# Fitting an antibody Fv to a ParE-like toxin domain

The target was a ParE-like toxin domain protein from a bacterial type II toxin-antitoxin system. Its site comprised the N-terminal strand, a helical face mixing basic and hydrophobic side chains, and an acidic turn between strands.

Target sequence: MRLLETAKFQRLRKRLKDRQEHDALKEAVLRILEDPSAGKKLKGEFKDLLSYRFQVRGRARRLIYKRDGDTITLLSFGPRQGVYK

Starting Fv: VH: DVQLQESGPSLVKPSQTLSLTCSVTGDSIKGKDWSWIRKFPGNRLEYMGFVMSNGSTIYNPSLKSRISITRDTSKNQYYLDLNSVTTEDTATYYCANLARGYWGQGTLVTVSA VL: DIVLTQSPATLSVTPGNSVSLSCRASQSVRFLLHWYQQKSHESPRLLIKYASFLASGIPSRFSGSGSGTDFTLSINSVETEDFGMYFCQQSSSALATFGGGTKLEIK

In silico complex, binder last:
Amino acid sequence: MRLLETAKFQRLRKRLKDRQEHDALKEAVLRILEDPSAGKKLKGEFKDLLSYRFQVRGRARRLIYKRDGDTITLLSFGPRQGVYK
Amino acid sequence: DVQLQESGPSLVKPSQTLSLTCSVTGDSIKGKDWSWIRKFPGNRLEYMGFVMSNGSTIYNPSLKSRISITRDTSKNQYYLDLNSVTTEDTATYYCANLARGYWGQGTLVTVSA
Amino acid sequence: DIVLTQSPATLSVTPGNSVSLSCRASQSVRFLLHWYQQKSHESPRLLIKYASFLASGIPSRFSGSGSGTDFTLSINSVETEDFGMYFCQQSSSALATFGGGTKLEIK
């Protein structure tokens, strides 16, 4: 799969200071590159987006992405609250 | 099984346009990304560009004024046009889908007077 | 542009021995580095994806490692069918780039 990042995603990723957060995000990205259907389809106005759940030290995180053909675009990640905006 | 086949001229004169066709069988090109890649004498590979599933294109900046990649989903084909060729454009041209590991057999195009 | 530098340019090996091929990126590509084999008169064949994942149908004697800027393709117990060109390719940018290749030849 080809991987693209939005400007928002890049800013969020670069602000991570914790190695465990970096490693967990890397693993989550790798999982969806190997299985693009692993995320859950969102409803309503976000129906073209997928959400992949992962954890950092037992705390829930979401990775928001879309798939267009053979391209994965990473849009956002973070705690469940606010990540779907 | 999916097959990609390049077709077009094997000899093109300098200053002309090199036009190639990639015919895809065994799968639809709709909803997927499709690339052109070339290998120069001496085994250097260059990624020329691709057309995305939404019809948008991304081109190598070194080629941006000369290259056009288009597709016809009804024929299950996509195309390369490279304008104003020189002898430095002599290469083996491949159509490909890198995400899926699909490559055509390659076609040698020689640019010579 | 992200430049991929492969070394050595040529590697001579006796079948049965193991080898390692190097690919170095001019800036971090994280894990977005892939390895291809190309034999004479054949199309490139994907060996390793995302630094370390074996592509479908590829023998387990091939392995990949590394992240960031330094990557290695290893072939354990080289077989005669393994001779040919090996390329690394990055997918960290929208446009892929390829390394200059390593020729693996019989000693």
């Amino acid at each position: 799969m080809r991987l693209l990042e939005t400007a928002k995603f890049q800013r969020l990723r670069k602000r991570l200071k914790d190695r465990q957060e970096h490693d967990a995000l890397k693993e989550a990205v790798l999982r969806i590159l190997e299985d693009p259907s692993a995320g859950k389809k969102l409803k309503g106005e976000f129906k073209d987006l997928l959400s992949y759940r992962f954890q950092v030290r037992g705390r829930a995180r979401r990775l928001i992405y879309k798939r267009d053909g053979d391209t994965i675009t990473l849009l956002s990640f973070g705690p469940r609250q606010g990540v779907y905006k | 099984d999916v097959q990609l086949q390049e077709s077009g001229p094997s000899l093109v004169k300098p200053s002309q346009t090199l036009s190639l066709t990639c015919s895809v069988t065994g799968d639809s090109i709709k909803g997927k990304d499709w690339s052109w890649i070339r290998k120069f004498p001496g085994n250097r590979l260059e990624y020329m560009g691709f057309v995305m599933s939404n019809g948008s294109t991304i081109y190598n900046p070194s080629l941006k004024s000369r290259i056009s990649i288009t597709r016809d989903t009804s024929k299950n084909q996509y195309y390369l046009d490279l304008n104003s060729v020189t002898t430095e454009d002599t290469a083996t041209y491949y159509c490909a889908n890198l995400a899926r590991g699909y490559w055509g057999q390659g076609t040698l195009v020689t640019v010579s007077a | 542009d992200i430049v991929l530098t492969q070394s050595p340019a040529t590697l001579s090996v006796t079948p049965g021995n193991s080898v390692s091929l190097s690919c170095r990126a001019s800036q971090s590509v994280r894990f977005l580095l892939h390895w291809y084999q190309q034999k004479s008169h054949e199309s490139p064949r994907l060996l390793i994806k995302y630094a370390s994942f074996l592509a479908s149908g590829i023998p387990s004697r091939f392995s990949g490692s590394g992240s960031g800027t330094d990557f290695t393709l290893s072939i354990n117990s080289v077989e005669t069918e393994d001779f040919g060109m090996y390329f690394c390719q990055q997918s960290s940018s929208a446009l892929a780039t390829f390394g200059g290749g390593t020729k693996l030849e019989i000693k």

All structures and binding effects described here were computed, not measured. Numbering is sequential along each chain, and antibody residues are marked heavy or light.

At the start, the heavy chain gathered around target R2 on the strand and D70 in the turn, while light F31, Y50 and F53 covered the helix around target L30. A script chose the substitutions, applying each step to the running best.

## The light chain against the helical face

The first step combined light F31I, L32V and A94N, and predicted affinity stood about level with that of the starting design. Light F31 had reached target K26, V29, L30 and L33, whereas isoleucine kept only L30. Light V32 still met target L3, and a new backbone hydrogen bond from light S91 to that leucine may have offset the lost packing. The starting design was retained.

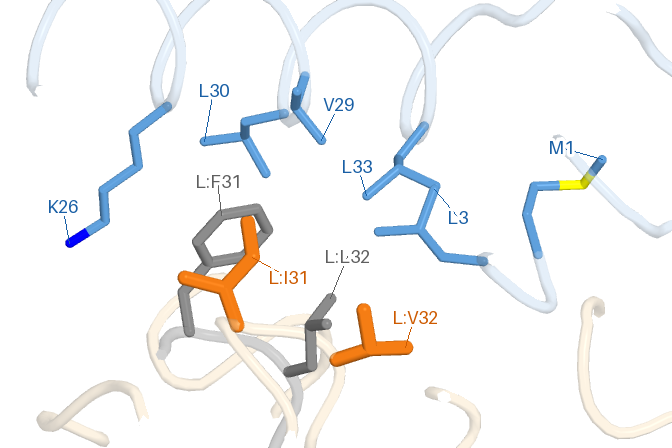
Light F31I and L32V beside target L3, K26, V29, L30 and L33, with old side chains gray, new ones orange and target residues blue. Here and below, any dashes link polar atoms that lie close in one sampled model; only those that persist from model to model count as bonds in the text.

The predicted outcome of heavy D33S with light R30Y and L32F was a large gain in binding. Light R30 had paired with target E5 but sat near the like charge of R13. In a shifted pose, tyrosine lay against target R13, L25 and K26 and hydrogen-bonded to the backbone of H22 and K26. Light F32 reached beyond target L3 to E5, V29 and L74, and heavy S33 replaced an acid beside target D70 with a hydrogen-bonding hydroxyl. Fuller packing and less repulsion plausibly both contributed. All three substitutions were carried forward.

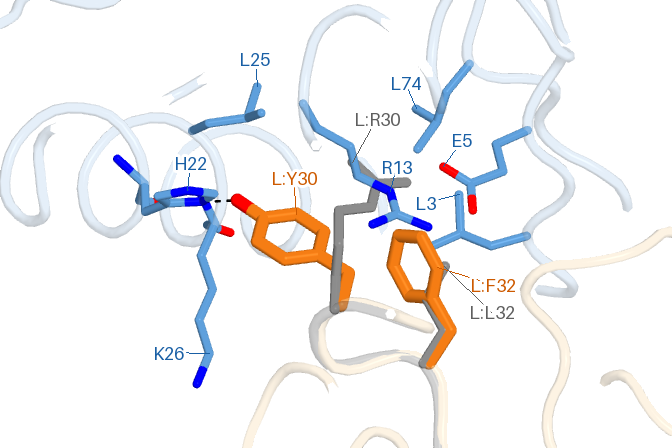
Light R30Y and L32F among target L3, E5, R13, H22, L25, K26 and L74, with the old binder laid onto the new pose.

In the variant with heavy N54P and light F32N and F53T, the modelled hold on the target was weaker. Light N32 bonded to the backbone of target L3 but lacked the ring's reach to E5, V29 and L74. Heavy P54 let go of target D68, and light T53 only grazed target L30. Any of these losses could have mattered, and the variant was dropped.

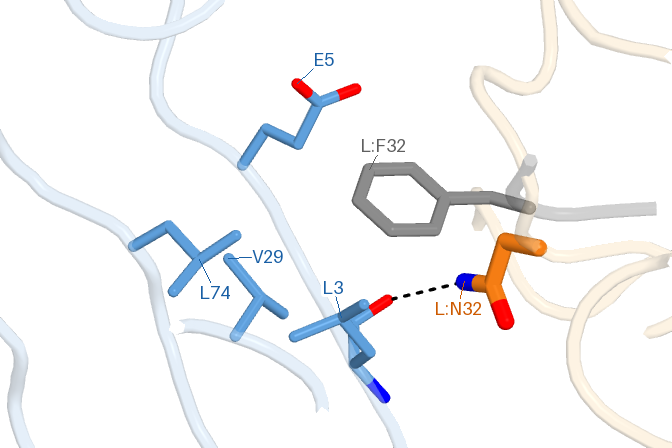
Light F32N beside target L3, E5, V29 and L74.

Light Y30R, S92T and A94V made the Fv a far looser binder in the prediction, with no reliable placement on the target. New contacts could therefore not be read. Arginine presumably restored repulsion near target R13, while threonine may have disturbed the hydrogen bonds from light S92 to target E5, Q10 and R13.

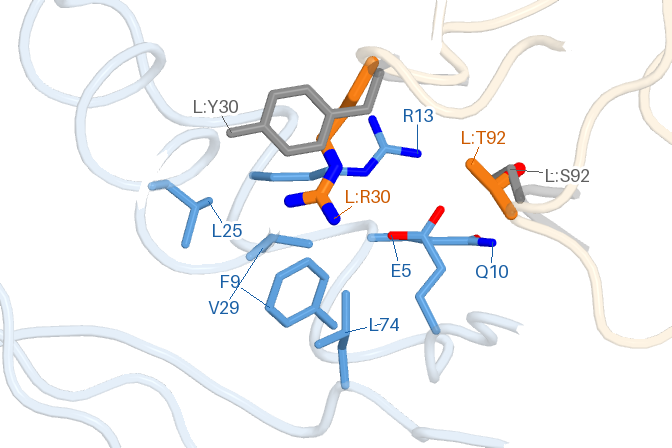
Light Y30R and S92T near target E5, Q10, R13 and L25, with the variant laid onto the earlier design's pose.

Consider next heavy S53D with light S28K and F32L. These hurt predicted binding badly and left the pose uncertain. Heavy S53 had rested against target D68, and light S28 had bonded to target R13, so each replacement risked bringing like charges together. Leucine also removed the ring covering target L3 and its neighbours.

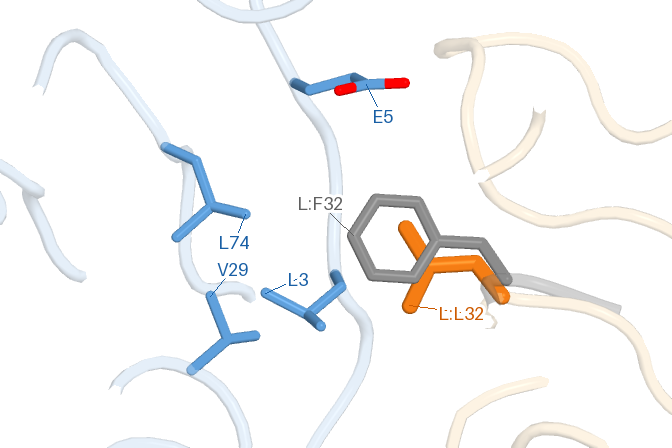
Light F32L near target L3, E5, V29 and L74, superposed on the earlier design's pose.

## Along the N-terminal strand

Given light S92N alone, the Fv was expected to bind far worse, and no convincing complex emerged. This CDR-L3 serine had hydrogen-bonded to target E5, Q10 and R13. Asparagine is polar too, but its longer amide probably could not fit the same network. Serine stayed.

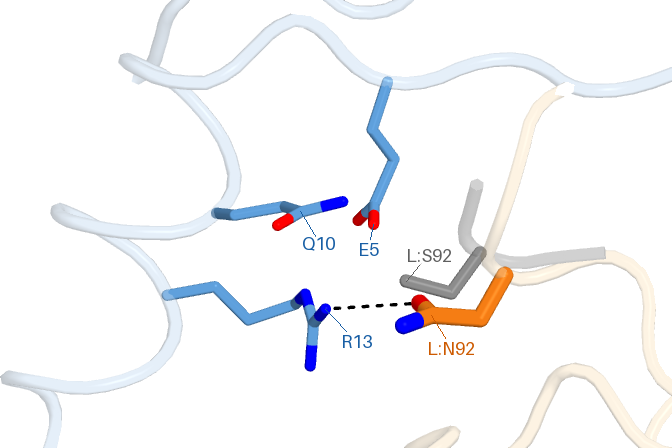
Light S92N beside target E5, Q10 and R13.

Predicted affinity after heavy F50D stood above that of the running best. The CDR-H2 phenylalanine had simply leaned on target R2, whereas aspartate formed a salt bridge with it. Hydrogen bonds to that arginine from heavy Y47 and light A94 disappeared, while light S92 gained a backbone bond to target E5. A complementary charge apparently suited the arginine better than a ring, and heavy D50 was kept.

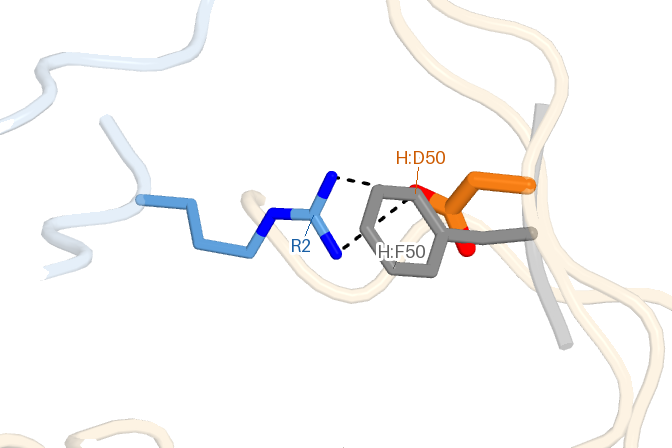
Heavy F50D beside target R2.

The computed outcome of light S92T by itself was a loss of binding. Threonine still touched target E5 but gave up serine's hydrogen bonds to E5, Q10 and R13. In these surroundings, its extra methyl group may have kept the hydroxyl and backbone from lining up with their partners.

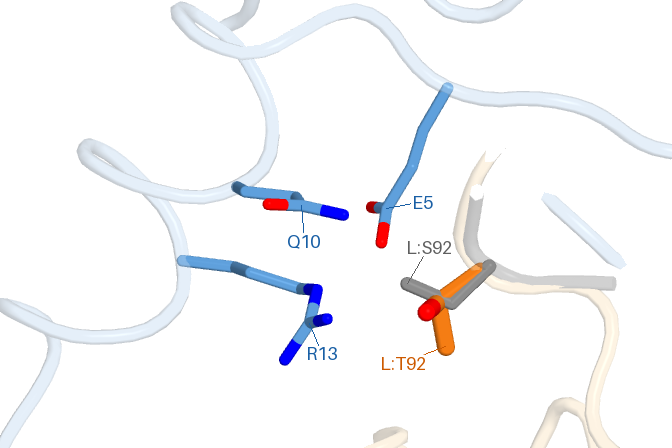
Light S92T beside target E5, Q10 and R13.

In the light A94P variant, the predicted hold was much weaker. Proline actually packed against target L4, which alanine had only brushed, but heavy S53 and N54 lost their backbone bonds to target D68. A stiffer CDR-L3 might have altered how the whole Fv sat; the local contacts did not explain the loss.

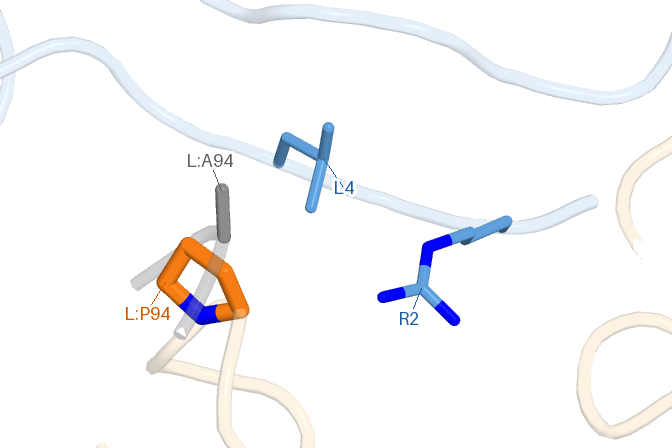
Light A94P beside target R2 and L4.

## Across the helices, strand and acidic turn

Heavy S33D and N54D with light Y30R gave what was modelled as a far looser binder, without a trustworthy pose. Heavy S33 had bonded to target R2, D70 and T71, and heavy N54 to target D68. Adding acids beside that acidic turn probably cost something, as did trading the tyrosine for a positive charge near target R13, but their shares could not be separated.

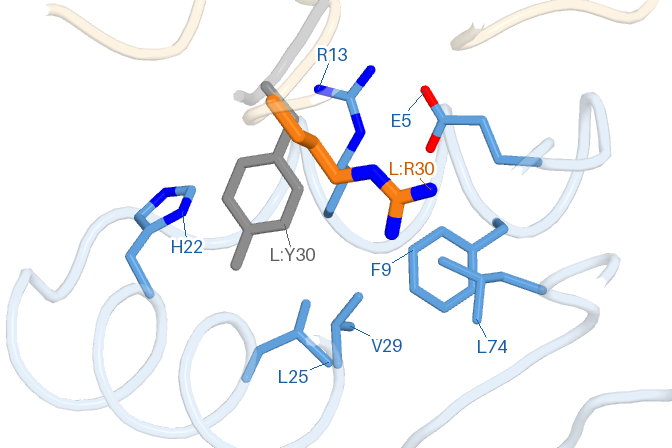
Light Y30R near target E5, R13, H22 and L25, with the variant placed on the earlier design's pose.

Now take heavy G31D with light Y30F and Y50N. Together they hurt predicted binding. Light F30 preserved the ring's packing but, lacking a hydroxyl, lost the bonds to the backbone of target H22 and K26. Light N50 surrendered bonds to the backbone of target M1 and L3 and scarcely reached L33. A backbone bond from heavy D31 to target D70 evidently did not compensate.

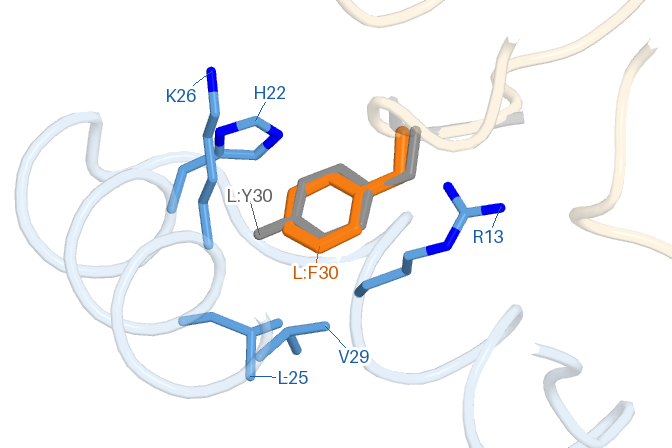
Light Y30F among target R13, H22, L25, K26 and V29.

Given light V29I, S91G and S92T, the Fv was expected to bind better, and this became the running best. Light I29, like valine, hardly met target R13, and light G91 gave up serine's bond to the backbone of target L3. Light T92 lost the bonds to target Q10 and R13 but this time retained both backbone and side-chain bonds to E5. Since threonine alone had been unfavourable, the adjacent glycine may have given it room, although no variant isolated that effect.

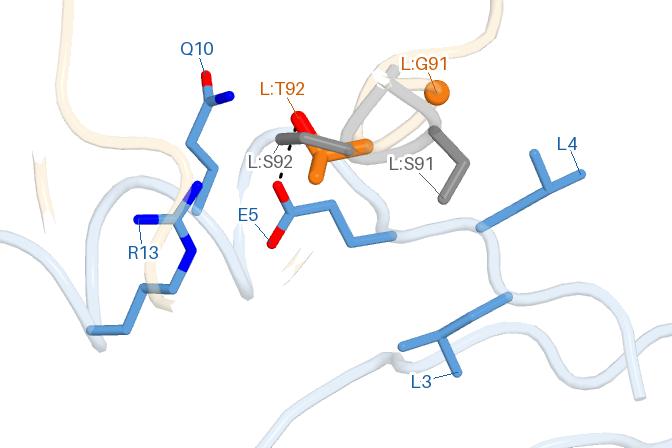
Light S92T and S91G beside target L3, L4, E5, Q10 and R13.

## CDR-L1 and its surroundings

After heavy K32R with light Y30T and F53P, computed affinity stood below that of the running best. Heavy R32 still met target D70, and light P53 still met target L30. Light T30 found hydrogen bonds to target R13 and H22 but no longer reached L25 and K26. That shorter reach, along with lost heavy-chain contacts at target D68 and D70, offered a plausible explanation.

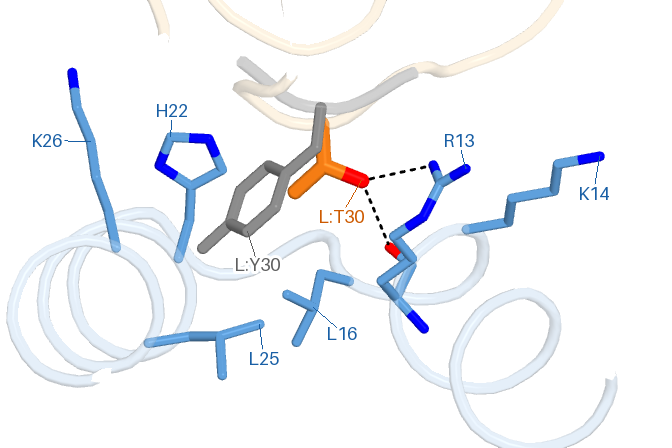
Light Y30T among target R13, K14, H22, L25 and K26.

The predicted outcome of light F32M alone was a loss of binding. Methionine kept the contact with target L3 but not E5, and light T92 also lost a hydrogen bond to that glutamate. Hydrophobicity alone seemed insufficient, perhaps because the flat ring helped hold target E5 in place.

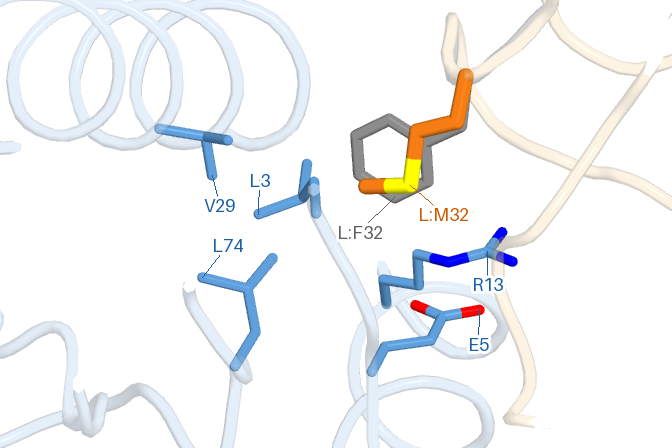
Light F32M beside target L3, E5, R13, V29 and L74.

In the variant carrying heavy I58L and L98M with light Y30D, the modelled grip was far weaker. Light D30 made a salt bridge with target R13 but abandoned H22, L25 and K26. Heavy M98 lost leucine's packing against target R2, while heavy L58 remained peripheral. The new charge pair apparently could not repay the lost contacts.

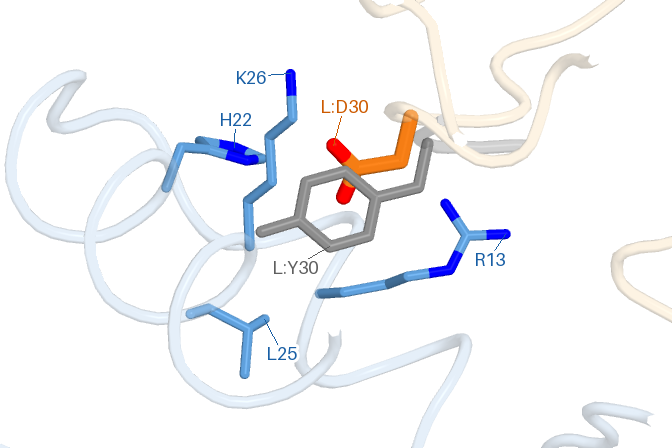
Light Y30D beside target R13, H22, L25 and K26.

Heavy D50E with light S28I and G91N made the Fv a much looser binder by prediction. Heavy E50 kept the salt bridge to target R2, and light N91 added a backbone bond there. Light I28, however, lost serine's side-chain bond to target R13, and CDR-H2 lost packing on target D68 and T71. The bulkier residues may have nudged the heavy chain away from the turn.

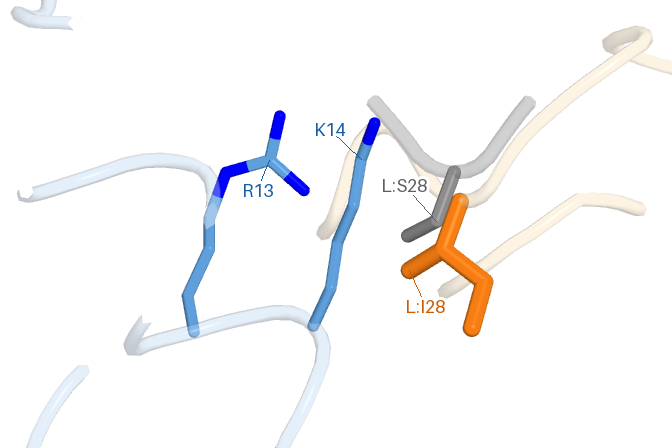
Light S28I beside target R13 and K14.

Then came heavy M52Q with light Y30H and F31L. They sharply reduced predicted binding, and the Fv could not be placed reliably. Light Y30 and F31 had together covered target L25, K26, V29 and L30, and heavy M52 had rested on target T71. Smaller or more polar replacements presumably fitted those surfaces less well, and none was kept.

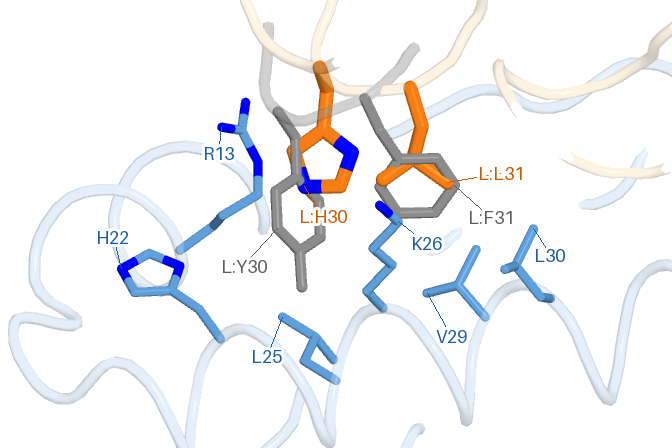
Light Y30H and F31L among target R13, H22, L25, K26, V29 and L30.

## What the target wants from a binder

The best design overall carried heavy D33S and F50D with light V29I, R30Y, L32F, S91G and S92T. It was predicted to bind far better than the start, with a confidently modelled interface.

Final Fv: VH: DVQLQESGPSLVKPSQTLSLTCSVTGDSIKGKSWSWIRKFPGNRLEYMGDVMSNGSTIYNPSLKSRISITRDTSKNQYYLDLNSVTTEDTATYYCANLARGYWGQGTLVTVSA VL: DIVLTQSPATLSVTPGNSVSLSCRASQSIYFFLHWYQQKSHESPRLLIKYASFLASGIPSRFSGSGSGTDFTLSINSVETEDFGMYFCQQGTSALATFGGGTKLEIK

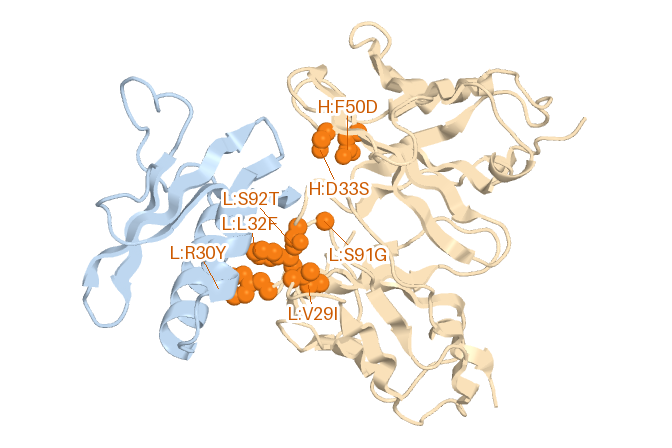
The whole final complex, with the target pale blue, the binder pale orange and side chains that differ from the start as orange spheres.

On the helical face and adjoining strand, the predictions favored aromatic side chains. Tyrosine at light 30 combined packing around target R13, L25 and K26 with bonds to the helix backbone, and phenylalanine at light 32 spanned target L3 and E5. Light F31, Y50 and F53 covered the patch around target L30 and L33, though none was varied alone.

Elsewhere they favored compact polar residues: aspartate at heavy 50 opposite target R2, serine at heavy 33 beside target D70, and serine at light 28 beside target R13. Light 92 did best with a small hydroxyl side chain bonded to target E5, threonine being favored only alongside light G91 and I29.

The predictions argued against shrinking the light-chain rings, and against asparagine at light 92 or proline at light 94. Less directly, since the evidence came from combined substitutions, they also disfavored acids facing target D68 and D70 and positive charges near target R13.